The target is large ribosomal subunit protein uL24 from the Terrabacteria group: MAARVKREDTVQVVRGRDKGKRGTVQQVDRREGVALVEGVNIVKKHVRAGQQTARQAGIISMETPIALSKLMPVCPSCDRPVRVGIKALQDGTKSRVCKRCGEMLS

The starting binder is a nanobody (VHH): DVQLVESGGGLVQAGGSLRLSCAASGFTFNLWILYWGRQAPGKGREWVSGINPNGRITAYASSVKGRFTISRDNAKNTLYLQMNNLKPEDTALYYCARLKPGAETFDGPAYWGQGTQVTVSS

The two are predicted to dock like this:
């Protein structure tokens, strides 16, 4: 089956503490059912600057992977999180389509 | 299966150095925050240092800042902790950890290694 959420998608969080946030998918781990999304699922640690360089002191923020079940791809035409369908193309490749408007997702 | 195997511990005199390694398998290594923790006898677990997936952001507990350096080699699936200027209070079982999916804090659910003992004599 073609993947519902792919690297470089814009996704929206639809459940949990980050509900409503959008971000770009950086990596997907299908075995564990998670994705790393820019700006989403941040853990924070208040720290002083490290000794390795003249690094800035402050709060360190790190993205952690978020469950794929909490994400939906955003359709650029609808500007909404949408369900996706799969359409087989004549050249044998598969494309995702927005089930709301029918446009192909890249 | 997630596996984390620490090595490099031992007995060292105060002021000395050790380099710990954590060999990881069973997951996509470069996707995850990793961290080192330690547990001294009769005490709770202490977070020591963390590192983000690409290795560019690091964080340290104030007790080890300036003495310890965390790093990772994503090509070798290995996490490291370089420990310099060791003190007797650094004596502990050191373990590496990877957060589980859905963890929201550095102290959240994690996979842990069995640990490697570091003993610093005065």
């Amino acid at each position: 089956m073609a993947a519902r959420v792919k690297r470089e998608d814009t996704v929206q969080v639809v459940r949990g503490r980050d509900k409503g946030k959008r971000g770009t998918v950086q990596q997907v781990d299908r075995r564990e059912g998670v994705a790393l999304v820019e700006g989403v699922n941040i853990v924070k640690k208040h720290v002083r600057a490290g000794q390795q360089t003249a690094r800035q002191a402050g709060i360190i923020s790190m993205e952690t992977p978020i469950a794929l079940s909490k994400l939906m791809p955003v359709c650029p035409s609808c500007d909404r999180p949408v369900r996706v369908g799969i359409k087989a193309l004549q050249d044998g490749t598969k494309s995702r389509v927005c089930k709301r408007c029918g446009e192909m997702l890249s | 299966d997630v596996q984390l195997v620490e090595s490099g511990g031992g007995l060292v005199q105060a002021g000395g150095s050790l380099r710990l390694s954590c060999a990881a398998s069973g997951f996509t290594f470069n996707l995850w925050i990793l961290y080192w923790g330690r547990q001294a006898p009769g005490k709770g677990r202490e977070w020591v240092s963390g590192i983000n997936p690409n290795g560019r952001i690091t964080a340290y507990a104030s007790s080890v800042k300036g003495r310890f350096t965390i790093s990772r080699d994503n090509a070798k699936n290995t996490l490291y902790l370089q420990m310099n200027n060791l003190k007797p209070e650094d004596t502990a079982l050191y373990y590496c950890a990877r957060l589980k999916p859905g963890a929201e804090t550095f102290d959240g659910p994690a996979y842990w290694g069995q640990g490697t003992q570091v003993t610093v004599s005065s």

The site lies mainly on target strands containing Q27–D29, V34–L36, V43–K45 and I60–E63, with adjoining loop residues including R17, E32, T64 and P65. The binder's CDR1 meets the region around D29 and P65, CDR2 covers L36, I60 and M62, and CDR3 reaches R17, E32 and V43–K45. Numbering is sequential along each chain and follows no antibody scheme. All structures and outcomes are computed by structure prediction, and none is measured in the laboratory. Each trial mutates the parent, meaning the best design so far, and is compared with it.

Trial 1 makes L31M in CDR1, where the leucine rests against target Q27, D29 and L36. Predicted affinity increases, and the mutation is carried forward. M31 retains Q27 and D29, leaves L36, and reaches V28, V34, A35 and P65. Binder N30 gains a hydrogen bond to Q27, while binder W32 loses V34. The longer, flexible side chain probably fits this largely nonpolar patch better than branched leucine.

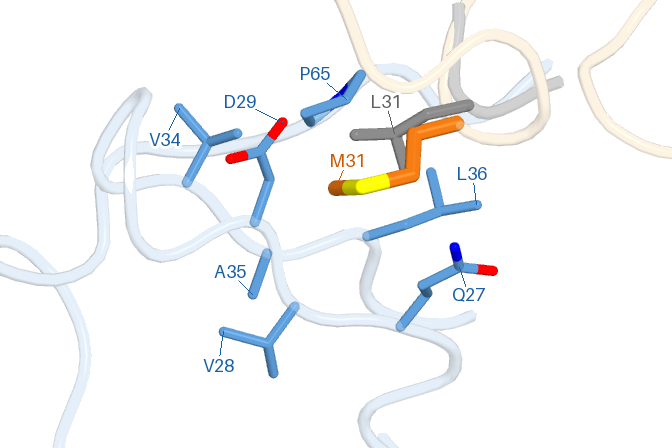
L31M, with the old side chain in gray, the new one in orange, and target Q27–D29, V34–L36 and P65 in blue. Throughout, dashed lines are the polar contacts of just the one model drawn; the description keeps to bonds found in a majority of the models.

Trial 2 introduces G26S at a CDR1 glycine that grazes target R31. Predicted affinity is essentially unchanged, and the parent stays. S26 makes no persistent target contact, suggesting that its hydroxyl finds no partner.

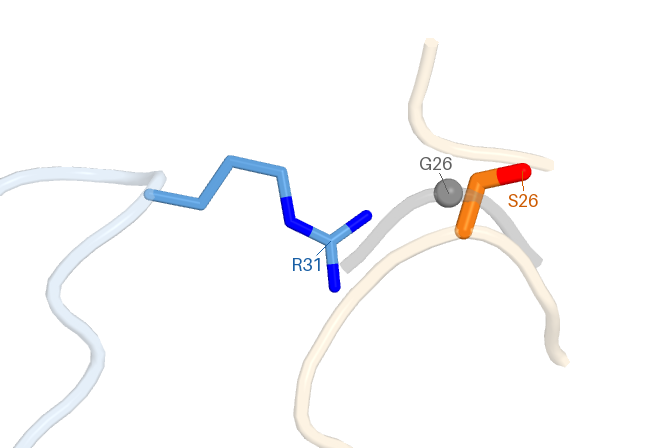
G26S beside target R31.

In trial 3, I51L alters a CDR2 residue in marginal contact with target M62. The mutation is computed to be neutral and is not kept. L51 is similarly peripheral, which may explain the tolerance. Elsewhere, binder T28 gains a backbone hydrogen bond to target D29, and binder A59 loses target I60.

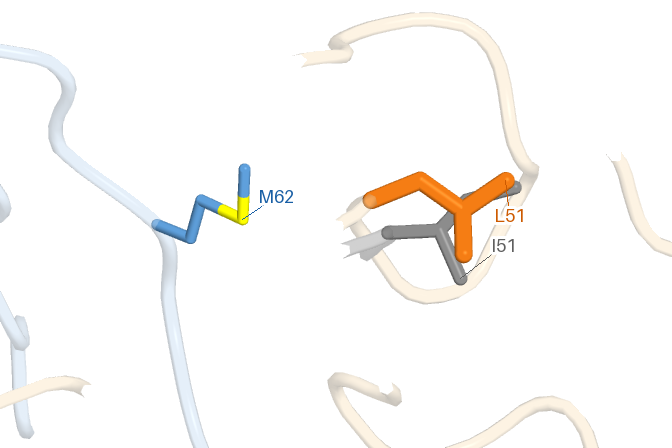
I51L beside target M62.

Trial 4 places G26A at the glycine bordering target R31. Predicted affinity again holds level, leaving the parent in place. A26 has no lasting target contact, although binder W32 regains V34. This edge position appears to accept small side chains without benefiting from them.

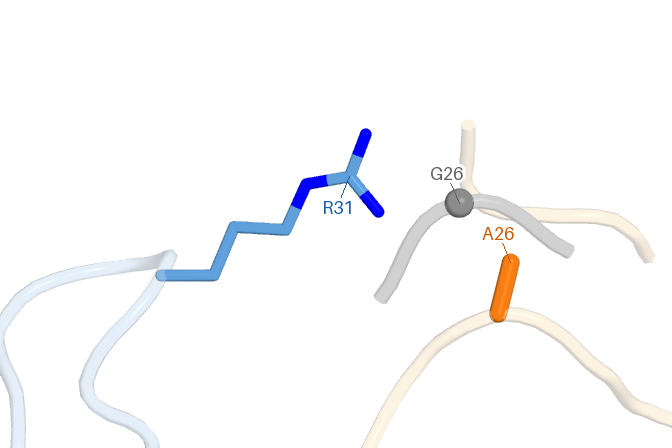
G26A with target R31.

Trial 5 tests I51Y, replacing the isoleucine that brushes target M62. Predicted affinity decreases sharply, and the mutation is dropped. Y51 does not engage the target, binder P53 loses L36, and binder M31 and W32 pick up L36 and V34, respectively. The bulky ring may disturb how CDR2 sits against the nanobody's own core.

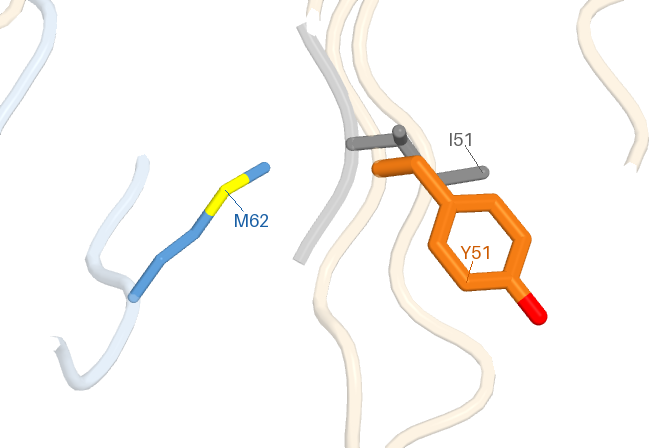
I51Y with target M62.

Trial 6 makes I51T at the same position near target M62. The computed effect is negligible, so I51 remains. T51 still skims M62, and binder F106 loses target V43. Since leucine and the smaller, polar threonine are both tolerated while tyrosine is not, size seems to matter more here than hydrophobicity.

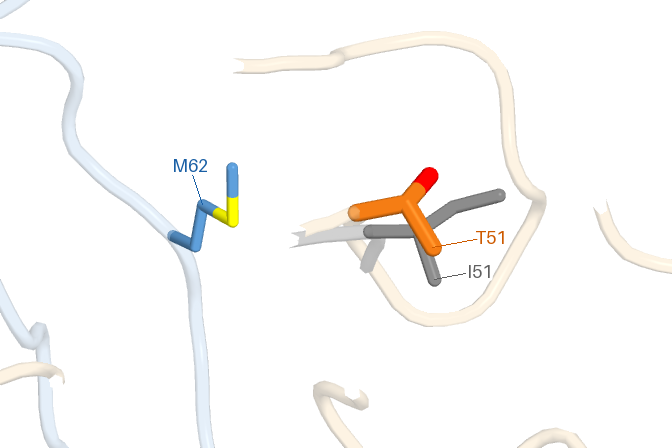
I51T next to target M62.

Trial 7 introduces G50R at the neighboring CDR2 glycine, which also lies at the fringe of target M62. The mutation is computed to be strongly unfavorable and is discarded. The binder cannot be placed reliably on the target, so its contacts cannot be interpreted. A long, charged side chain may simply lack room here.

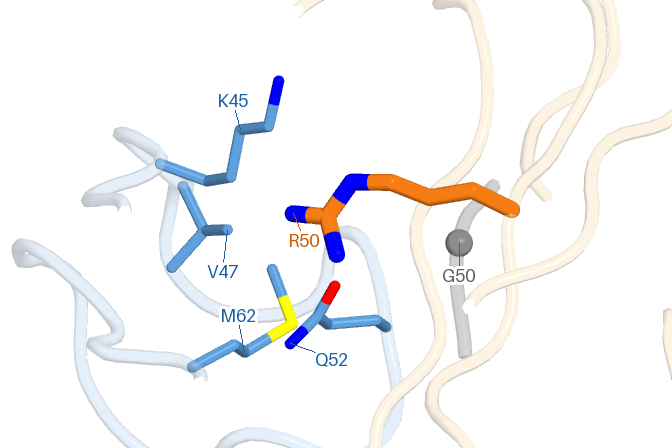
G50R with target K45, V47, Q52 and M62.

In trial 8, P101V changes a CDR3 proline that touches target V34 in the starting design but has no consistent contact in the parent. Predicted affinity increases, and this variant becomes the parent. V101 packs against V34. The gain plausibly comes from a steadier hydrophobic contact, although releasing proline's backbone constraint may also contribute.

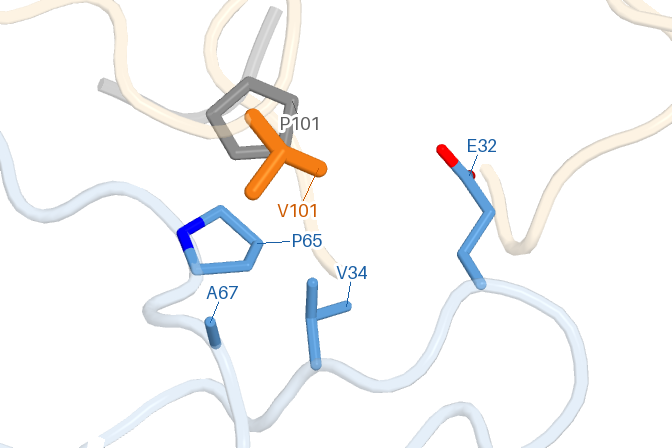
P101V with target E32, V34, P65 and A67.

Trial 9 makes F106L in CDR3, where the phenylalanine lies along target V43, K44 and K45. Predicted affinity is about the same, and the parent is retained. L106 packs against K45 and M62 and forms a backbone-to-backbone hydrogen bond with K44. Binder D107 gains a salt bridge to K45, while binder E104 loses its packing against target R17. These changes may offset one another.

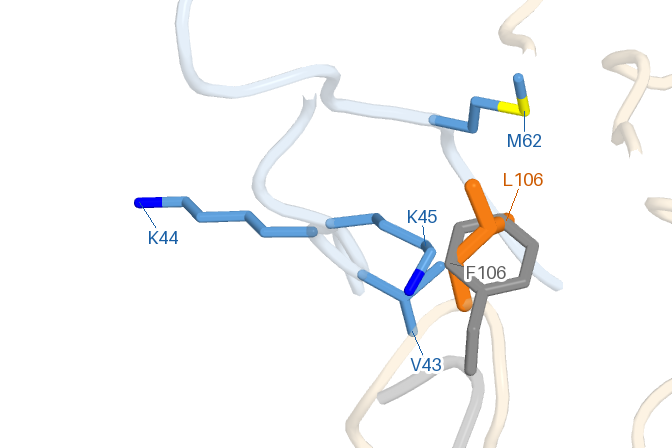
F106L with target V43–K45 and M62.

Trial 10 replaces the same ring over target V43–K45 through F106P. This mutation is also computed to be neutral and is not adopted. P106 preserves those contacts and adds M62. Binder W32 gains target E32 and V34, and binder D107 meets K45, but binder I33 and E104 lose target E63 and R17, respectively. An aromatic ring is apparently unnecessary for covering this strand.

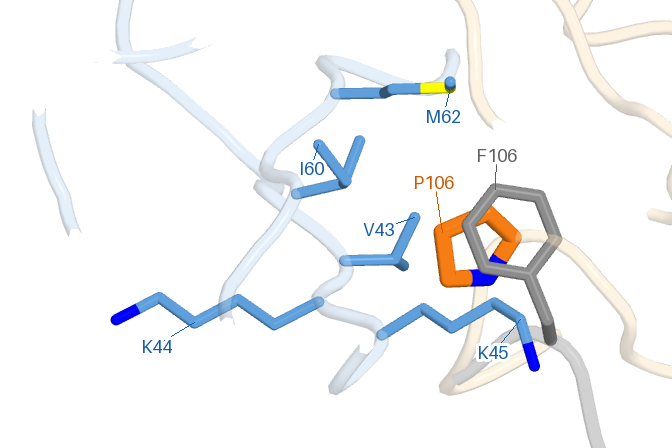
F106P with target V43–K45, I60 and M62.

Trial 11 tests P53H at a CDR2 proline that sits against target L36. The mutation is computed to be favorable and joins L31M and P101V in the parent. H53 also contacts L36, so the contacts alone do not explain the gain. The imidazole may cover the leucine more fully, or the loop may settle better without proline.

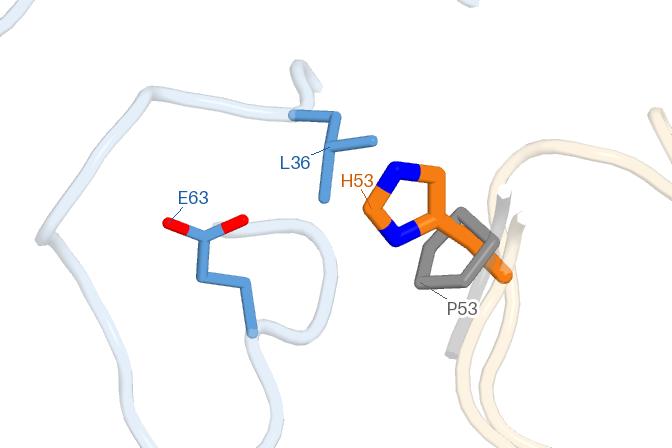
P53H with target L36 and E63.

In trial 12, R98K alters the CDR3 arginine that forms a salt bridge with target E32. Predicted affinity decreases, so R98 stays. K98 maintains neither the bridge nor any other regular target contact. Positive charge alone seems insufficient, probably because the pairing depends on arginine's reach and its broad guanidinium group.

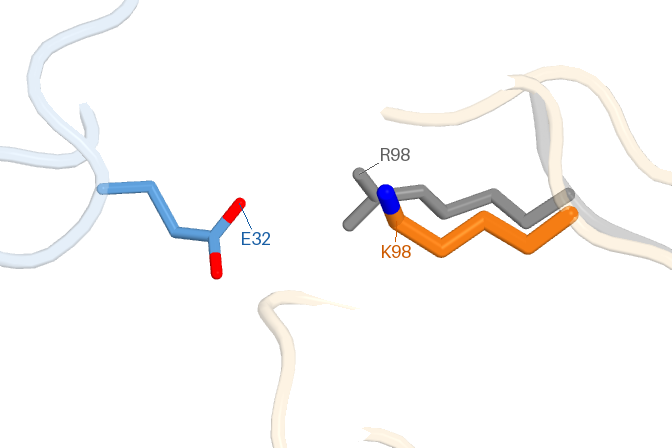
R98K beside target E32.

Trial 13 introduces F27I at a CDR1 phenylalanine that only lightly touches target E32. The change is computed to be unfavorable and is set aside. Binder I27 has no stable target contact. Binder N30 loses its backbone hydrogen bond to target Q27, and binder I33 and E104 lose E63 and R17, although M31 gains target L36 and W32 gains target E32 and V34. Such scattered shifts suggest that the ring supports the shape of CDR1.

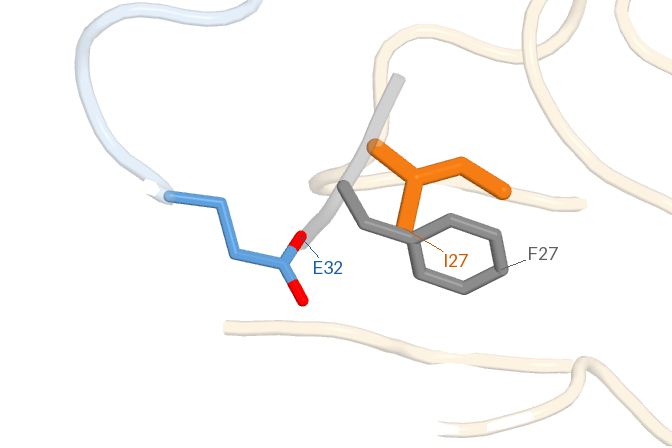
F27I beside target E32.

Trial 14 makes N30Y in CDR1, where the asparagine has a backbone hydrogen bond to target Q27. Predicted affinity shows no clear change, and N30 is retained. Y30 packs against Q27 instead, so one kind of contact may compensate for the other.

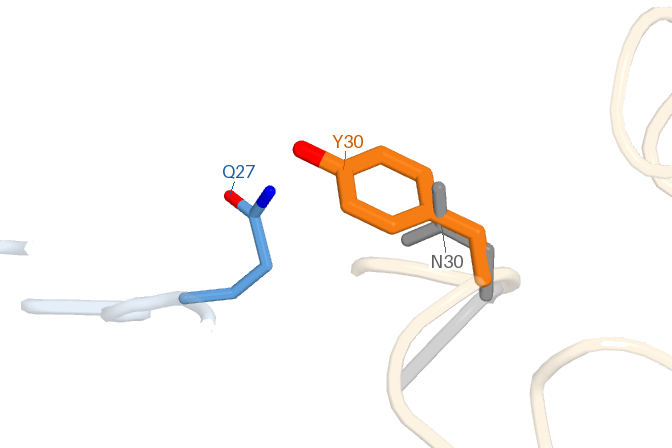
N30Y with target Q27.

Trial 15 tests W32A at the CDR1 tryptophan that lies against target P65. Predicted affinity decreases greatly, and the parent stands. A32 holds no contact with the target. Binder N30, I33 and L99 lose their respective interactions with target Q27, E63 and V43, while binder M31 gains L36 and D107 forms a salt bridge with target K45. Aromatic rings pack well against proline, and the indole probably also helps seat the surrounding loops.

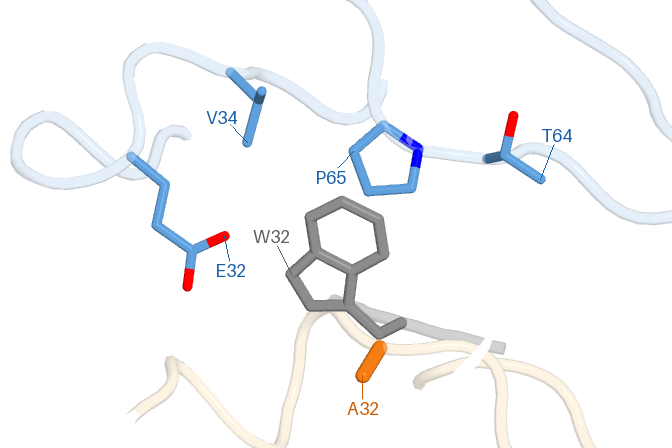
W32A with target E32, V34, T64 and P65.

In trial 16, E104D shortens a CDR3 side chain that packs against target R17. The mutation is computed to be neutral and is not carried forward. D104 forms a salt bridge with R17, and binder M31 gains target L36. The ion pair may do little more than repay the lost packing and the cost of shedding water.

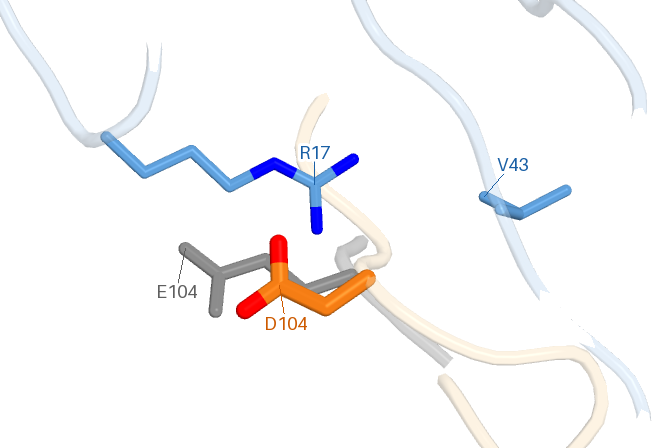
E104D with target R17 and V43.

Trial 17 makes F106Q at the phenylalanine covering target V43–K45. Predicted affinity remains comparable, so F106 stays. Q106 packs along the same stretch and M62, hydrogen-bonds to the backbone of target V43 and I60, and pairs its own backbone with that of K44. Binder L99 loses V43. As with leucine and proline, a different set of contacts appears to serve about equally well.

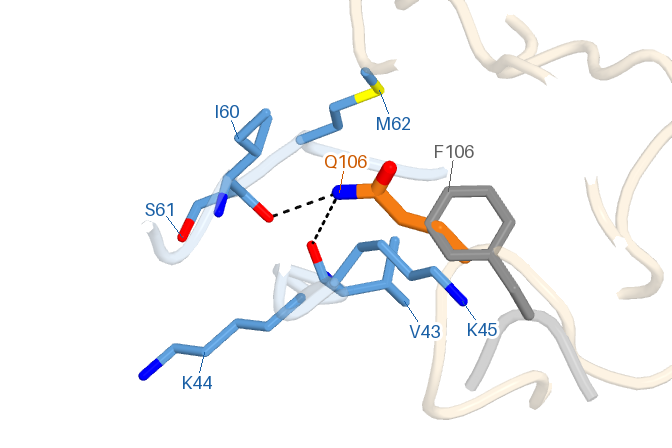
F106Q with target V43–K45 and I60–M62.

The best design overall carries L31M, P101V and P53H, and its predicted affinity is far higher than that of the starting binder: DVQLVESGGGLVQAGGSLRLSCAASGFTFNMWILYWGRQAPGKGREWVSGINHNGRITAYASSVKGRFTISRDNAKNTLYLQMNNLKPEDTALYYCARLKVGAETFDGPAYWGQGTQVTVSS

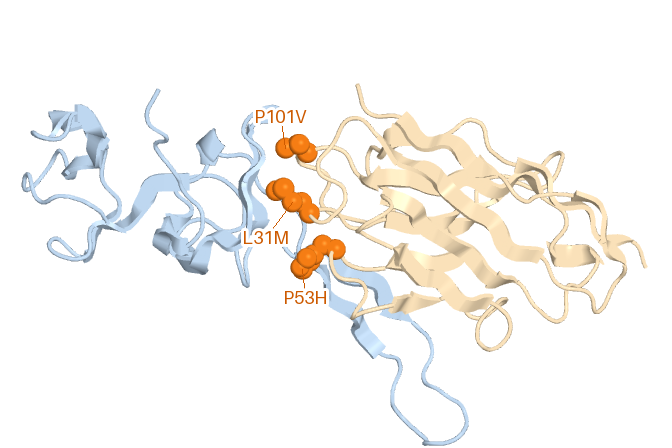
The final complex, with the target in pale blue, the binder in pale orange, and the side chains that differ from the start as orange spheres.

In this confidently modelled interface, the predictions favor a binder that covers the target's nonpolar surface at V34–L36 and P65. The preferred binder residues are a flexible methionine at 31, a large aromatic tryptophan at 32, histidine at 53 and a compact, hydrophobic valine at 101, with arginine at 98 to pair with target E32. Binder T28 meets target D29, binder I33, N52 and I57 surround target M62, and framework W47 rests on target K45, although no trial tests these positions.

The predictions also favor keeping phenylalanine at binder position 27, glycine at 50 and a modestly sized residue at 51, despite their slight contact with the target. Positions 26, 30, 104 and 106 tolerate the replacements tried, and added hydrogen bonds or salt bridges there bring no computed advantage. The changes to avoid are bulky residues at 50 or 51, removal of the aromatic rings at 27 or 32, and lysine in place of arginine at 98.